# Design review: a minibinder for a Micrococcaceae DUF6318 protein

The binder covers a surface of helices, strands and loops on a DUF6318 domain-containing protein from Micrococcaceae, reaching the C-terminal tail of the sequence shown. All structures and outcomes here are computed, and none has been confirmed by experiment.

Target sequence: MPKMPAKAKKHDLEGAAEFTKYYFELIEYTSVTNESKPISKVSSSDCELCDEAIIEPAKHNKEKGGWNTGGAFDLSISSAQKEGPDEVWVSFTYLQAGGQVYDPDKTVRTTLEETSTPVVGSFFLGWKDGWRVNSVEFPES

Starting binder, 90 residues: MARNLPFEVEDELEFSEDVEDDDDDIVEVTAKVRVKSENGDSVTTERKYKVKGKPRRQLFLPVEFDGIYLFVVIYVNIKTKTASVRAFYF

Each round is compared with the parent, the best design so far. All changes are made in the binder.

## Round 1: Y69N

Y69N comes out level with the parent in the prediction and is not kept. Binder Tyr69, on strand 5, lies against target Pro57, His60 and Asn61 and hydrogen-bonds to His60. The smaller asparagine still touches Pro57 and bonds to Asn61 instead. A new salt bridge from binder Glu64 to target Lys64 may help offset the lost ring.

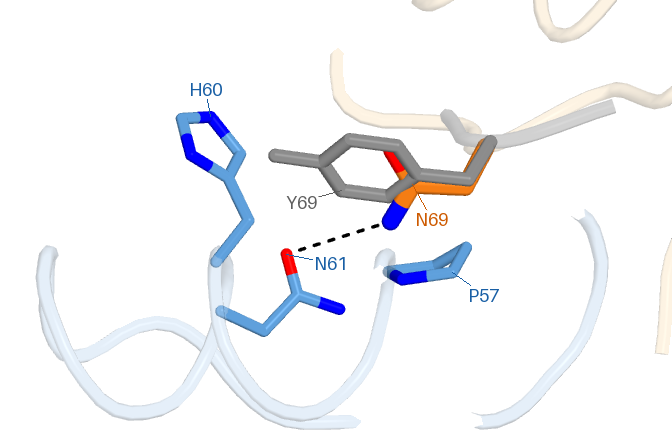
Y69N beside target Pro57, His60 and Asn61, with the old side chain in gray, the new one in orange and target residues in blue. Each close-up shows one of several predicted models, with close polar atoms joined by dashes; the text counts only contacts that most of the models share.

## Round 2: N4R and S84K

Together, N4R and S84K make no appreciable difference, so the parent stays. In the binder's N-terminal loop, Asn4 hydrogen-bonds to target Glu113, which arginine only grazes. On strand 6, lysine turns the hydrogen bond between binder Ser84 and target Glu140 into a salt bridge. Complementary charge alone evidently does not guarantee a gain.

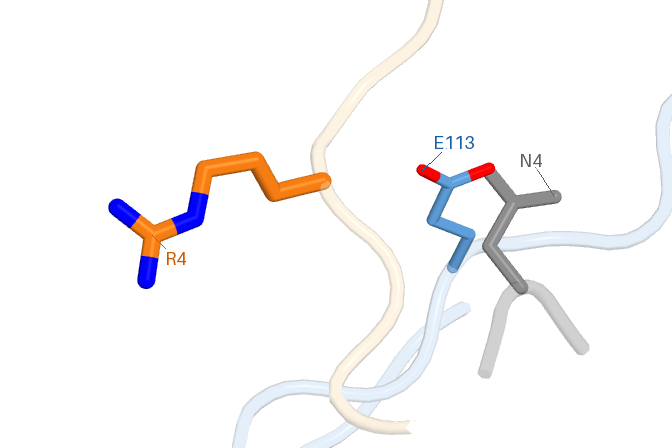
N4R near target Glu113, with the old binder laid onto the new pose.

## Round 3: Y69L and R86E

The prediction is about the same with Y69L and R86E, and neither is retained. Leucine rests on target Glu56, Pro57 and His60 without tyrosine's hydrogen bond. On strand 6, binder Arg86 bonds to the backbone of target Pro139, whereas glutamate bonds to target Ser141. The pose also shifts, trading contacts elsewhere and blurring each change's effect.

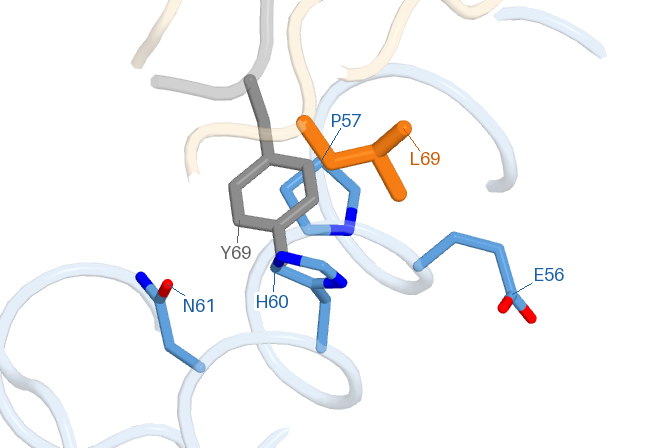
Y69L with target Glu56, Pro57, His60 and Asn61.

## Round 4: Y89R

Y89R comes out ahead in the prediction and becomes the parent. Binder Tyr89, in the C-terminal loop, simply leans on target Leu112. Arginine preserves that contact and adds hydrogen bonds to target Gln96 and the backbone of target Glu113. The likely advantage is a long side chain that can cover a nonpolar residue while its tip donates hydrogen bonds.

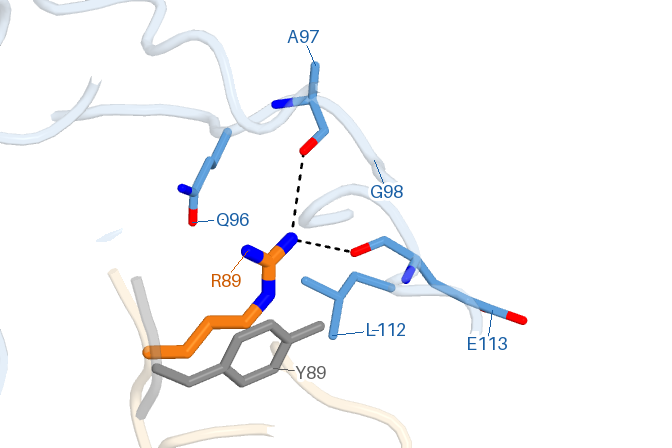
Y89R among target Gln96, Ala97, Gly98, Leu112 and Glu113.

## Round 5: F60D and R86N

With F60D and R86N, the design falls far behind, and both are dropped. Binder Phe60, on strand 4, covers target Glu48 and Leu49. Aspartate reaches only Leu49 and brings negative charge to an acidic helix. Meanwhile, binder Asn86 has no lasting target contact, forfeiting arginine's bonds to the backbone of target Pro139 and Glu140. Either change could be responsible.

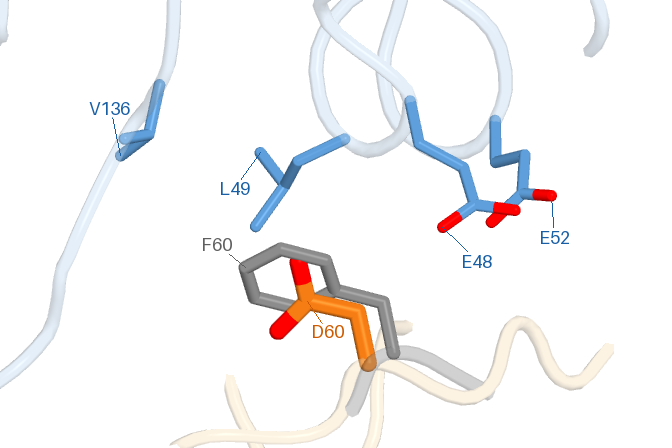
F60D beside target Glu48, Leu49, Glu52 and Val136.

## Round 6: F71N and S84T

F71N with S84T comes out far behind the parent and is discarded. Binder Phe71, on strand 5, sits against target Leu49, Ala53 and Phe138, while asparagine merely brushes Ala53. Threonine keeps serine's hydrogen bond to target Glu140. Removing the ring from a hydrophobic patch is therefore the likelier cause, though it is not tested separately.

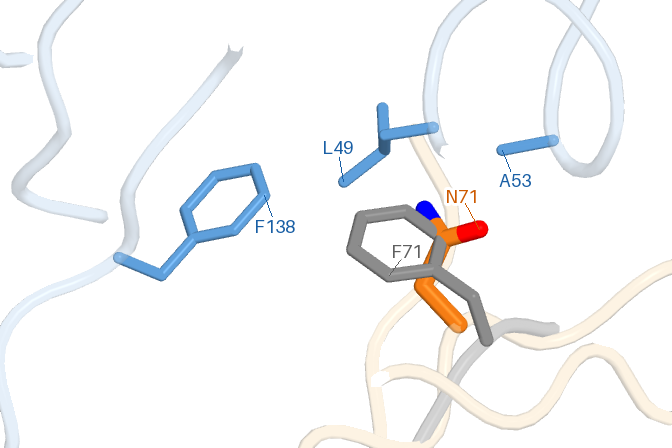
F71N with target Leu49, Ala53 and Phe138.

## Round 7: V73Y and F90M

The prediction puts V73Y with F90M behind, leaving the parent in place. On strand 5, binder Val73 touches target Phe138; tyrosine also reaches Glu137 and bonds to the Val136 backbone. The binder's terminal Phe90 nestles among target Ile27, Leu49, Ile54, Phe73, Tyr94 and Phe138, of which methionine retains only Ile27 and Phe138. Poorer filling of this pocket may outweigh what tyrosine adds.

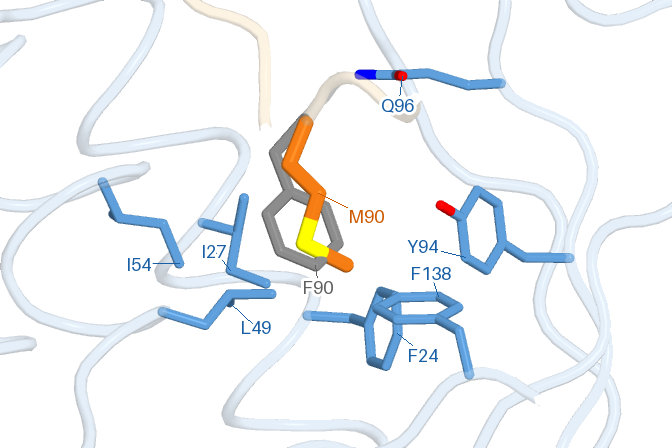
F90M among target Phe24, Ile27, Leu49, Ile54, Tyr94, Gln96 and Phe138.

## Round 8: R86W

R86W comes out behind and is not carried forward. Tryptophan exchanges arginine's bonds to the backbone of target Pro139 and Glu140 for contact with target Phe138. Binder Phe88 also loses target Val119, and binder Phe90 loses target Phe138. Since glutamate was tolerated here in round 3, disruption by the bulky ring may matter more than the missing arginine.

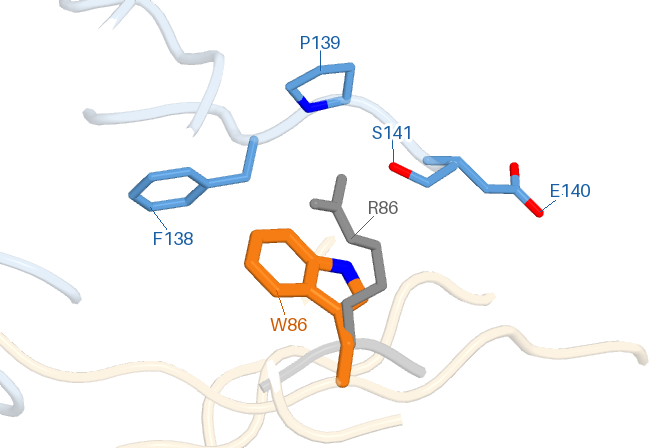
R86W beside target Phe138, Pro139, Glu140 and Ser141.

## Round 9: F60N and E64D

F60N and E64D finish even with the parent, which stays. Binder Asn60 still touches target Leu49 and hydrogen-bonds to Glu48 where the ring had rested. Further along strand 4, shortening binder Glu64 to aspartate gives up the salt bridge to target Lys64. The pose shifts, but the tolerance of neutral asparagine hints that aspartate's charge contributed to the setback in round 5.

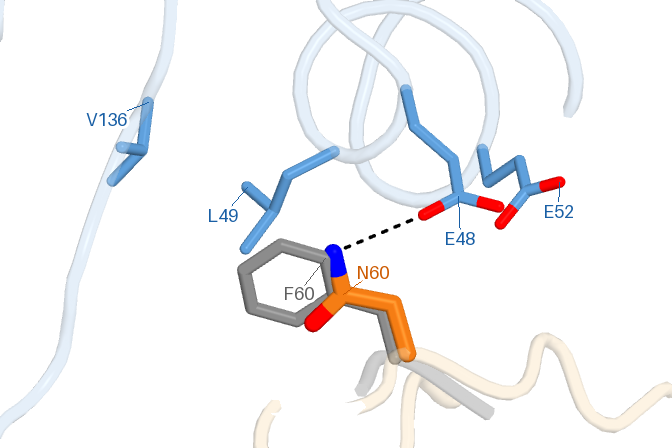
F60N with target Glu48, Leu49, Glu52 and Val136.

## Round 10: I68A and A87L

The pair I68A and A87L moves ahead in the prediction and forms the new parent. On strand 5, binder Ile68 touches target Thr110 and Leu112, and alanine keeps only Leu112. The backbone of binder Asp66 gains a hydrogen bond to Thr110, perhaps because the smaller neighbor allows a closer approach. Binder position 87, on strand 6, has no stable target contact before or after, so the contacts cannot explain any contribution from leucine.

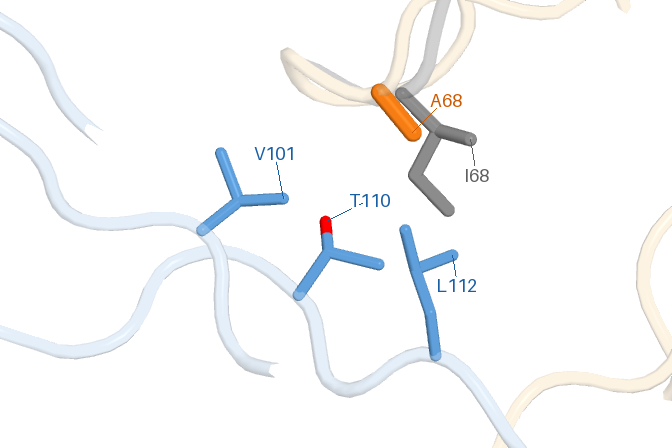
I68A near target Val101, Thr110 and Leu112.

## Round 11: L5M and F90R

L5M and F90R leave the design far behind, and the parent is retained. In the N-terminal loop, binder Leu5 only skims target Thr110 and Thr111, and methionine makes no persistent contact. Binder Arg90 abandons the pocket phenylalanine filled, lying against target Pro57 and bonding through its backbone to target Gln96. A charged group is poorly suited to a hydrophobic pocket, making this the more plausible cause.

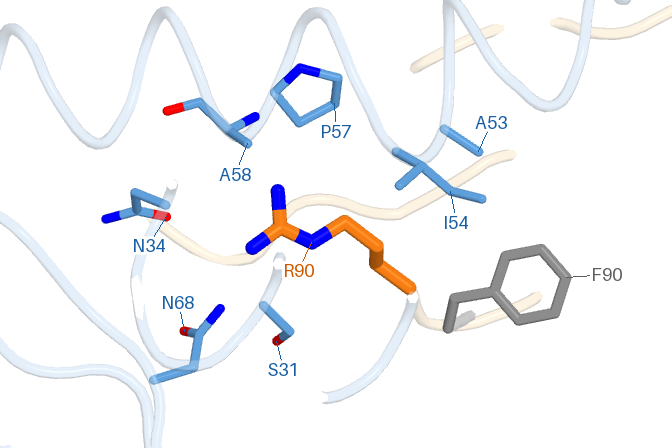
F90R with target Ser31, Asn34, Ala53, Ile54, Pro57, Ala58 and Asn68.

## Round 12: R3P and Y69W

R3P with Y69W comes out ahead, and both pass into the parent. Binder Arg3 hardly reaches target Thr111, whereas proline settles on target Val119. Binder Met1 now touches target Thr117 and forms a backbone hydrogen bond with Val120, suggesting that rigid proline helps position the N-terminus. Tryptophan covers target Pro57 and His60 as tyrosine did and hydrogen-bonds to Asn61. The gain cannot be assigned to either change alone.

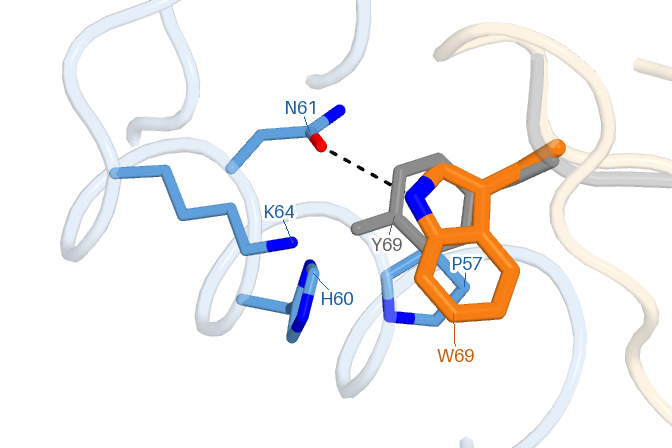
Y69W beside target Pro57, His60, Asn61 and Lys64.

## Round 13: F88Y

F88Y leaves the prediction essentially unchanged and is not adopted. At this strand 6 position, both rings lie against target Val119 and Phe138. The added hydroxyl appears to fit without finding a partner on the target.

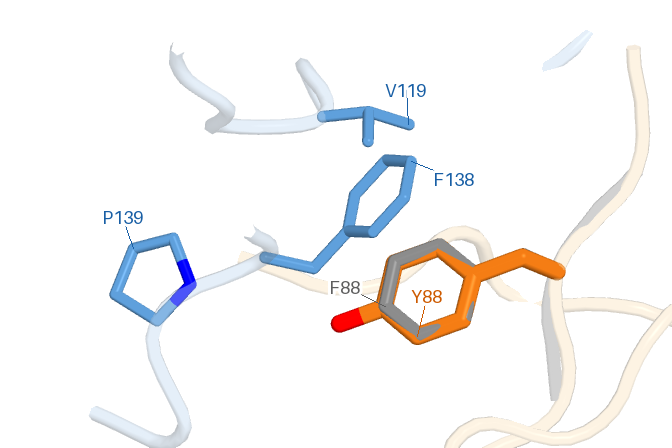
F88Y with target Val119, Phe138 and Pro139.

## Round 14: Y75F and R89Y

Combining Y75F and R89Y puts the design far behind, so neither is kept. On strand 5, binder Phe75 still covers target Phe138 through Glu140 but lacks the hydroxyl that bonded to the Phe138 and Pro139 backbone. Binder Tyr89 retains contact with target Gln96 and Leu112 and a bond to the Glu113 backbone, but loses the bonds to Gln96 and the Ala97 backbone. Round 4 suggests that this reversion explains at least part of the drop.

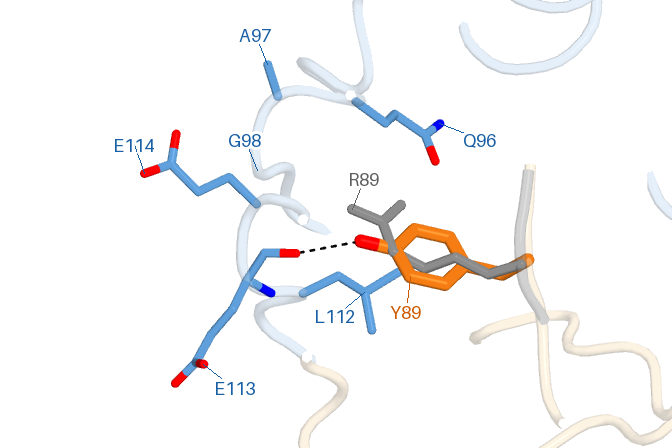
R89Y among target Gln96, Ala97, Gly98, Leu112, Glu113 and Glu114.

## Round 15: R47K and F88Y

Neither ahead nor behind, R47K with F88Y leaves the parent standing. On strand 3, lysine maintains the salt bridge from binder Arg47 to target Glu52. Binder Tyr88 again matches phenylalanine's contacts with target Val119 and Phe138, so both changes preserve the local chemistry.

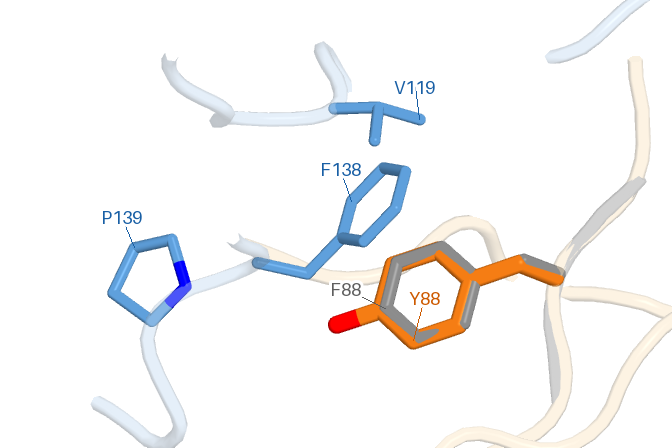
F88Y beside target Val119, Phe138 and Pro139.

## Round 16: R47K

On its own, R47K comes out level and is not taken up. The salt bridge to target Glu52 persists, with no other contacts gained or lost. Either positively charged side chain seems to serve here.

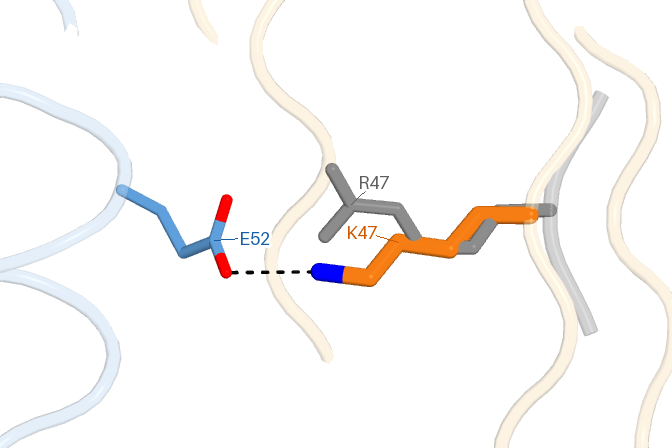
R47K facing target Glu52.

## Round 17: F90Y

F90Y lands far behind in the prediction and is set aside. Tyrosine keeps target Ala53 and Ile54, picks up Ser31 and bonds through its backbone to Gln96, but loses Ile27, Leu49, Phe73, Tyr94 and Phe138. The binder's N-terminal contacts with target Val119 and Val120 also disappear. This isolated change suggests that the pocket cannot accommodate even an added hydroxyl, consistent with the poorer fits of methionine and arginine.

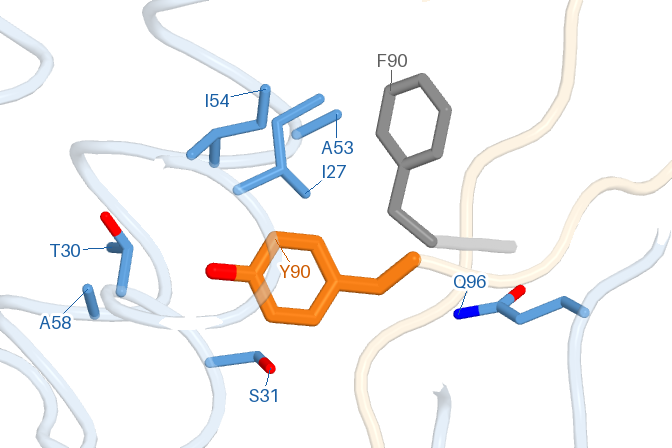
F90Y with target Ile27, Thr30, Ser31, Ala53, Ile54, Ala58 and Gln96.

## Round 18: R47K and F60V

The prediction shows no real change for R47K with F60V, and the parent remains. Binder Lys47 again pairs with target Glu52. Valine keeps phenylalanine's contacts with target Leu49 and Glu52 but not Glu48, so a ring seems optional here. The binder's N-terminus loses its hold on target Val119 and Val120, while binder Gln58 and Arg86 gain bonds to the target backbone, possibly in compensation.

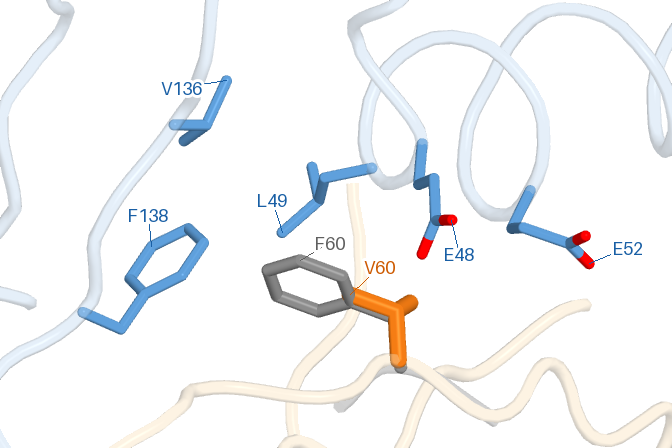
F60V beside target Glu48, Leu49, Glu52, Val136 and Phe138.

## What the predictions favor

The best design comes from round 12 and carries R3P, I68A, Y69W, A87L and Y89R. It comes out far ahead of the starting binder, with a confidently predicted interface.

Final binder: MAPNLPFEVEDELEFSEDVEDDDDDIVEVTAKVRVKSENGDSVTTERKYKVKGKPRRQLFLPVEFDGAWLFVVIYVNIKTKTASVRLFRF

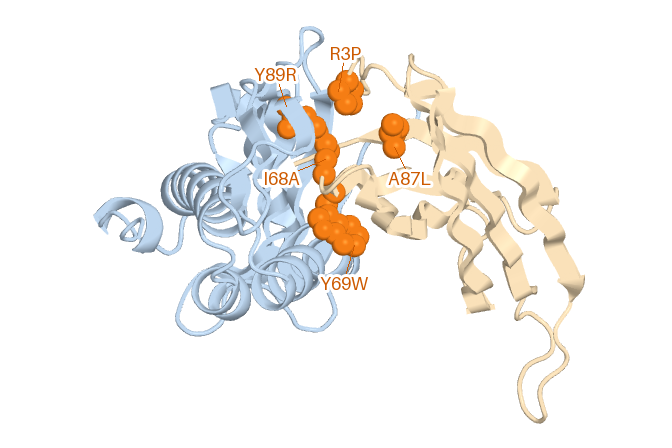
The final complex, with the target in pale blue, the binder in pale orange and side chains that differ from the start as orange spheres.

The predictions favor a hydrophobic center, with binder Phe90 in the pocket around target Ile27, Ile54, Phe73 and Tyr94. Binder Phe71 against target Leu49, Ala53 and Phe138 probably supports it. Around this center they favor hydrogen-bond donors: binder Arg89 toward target Gln96 and the nearby backbone and, less certainly, binder Tyr75 toward the target's tail. Binder Pro3 with Trp69, and Ala68 with Leu87, are supported only as pairs.

There is more freedom elsewhere in the binder. Position 47 takes arginine or lysine opposite target Glu52, position 88 takes phenylalanine or tyrosine, and positions 60 and 69 tolerate smaller neutral side chains. The predictions argue against tyrosine at binder position 90 and tryptophan at 86. On the weaker evidence of paired changes, also avoid methionine or arginine at 90, a small polar residue at 71, and negative charge at 60 beside the target's acidic helix.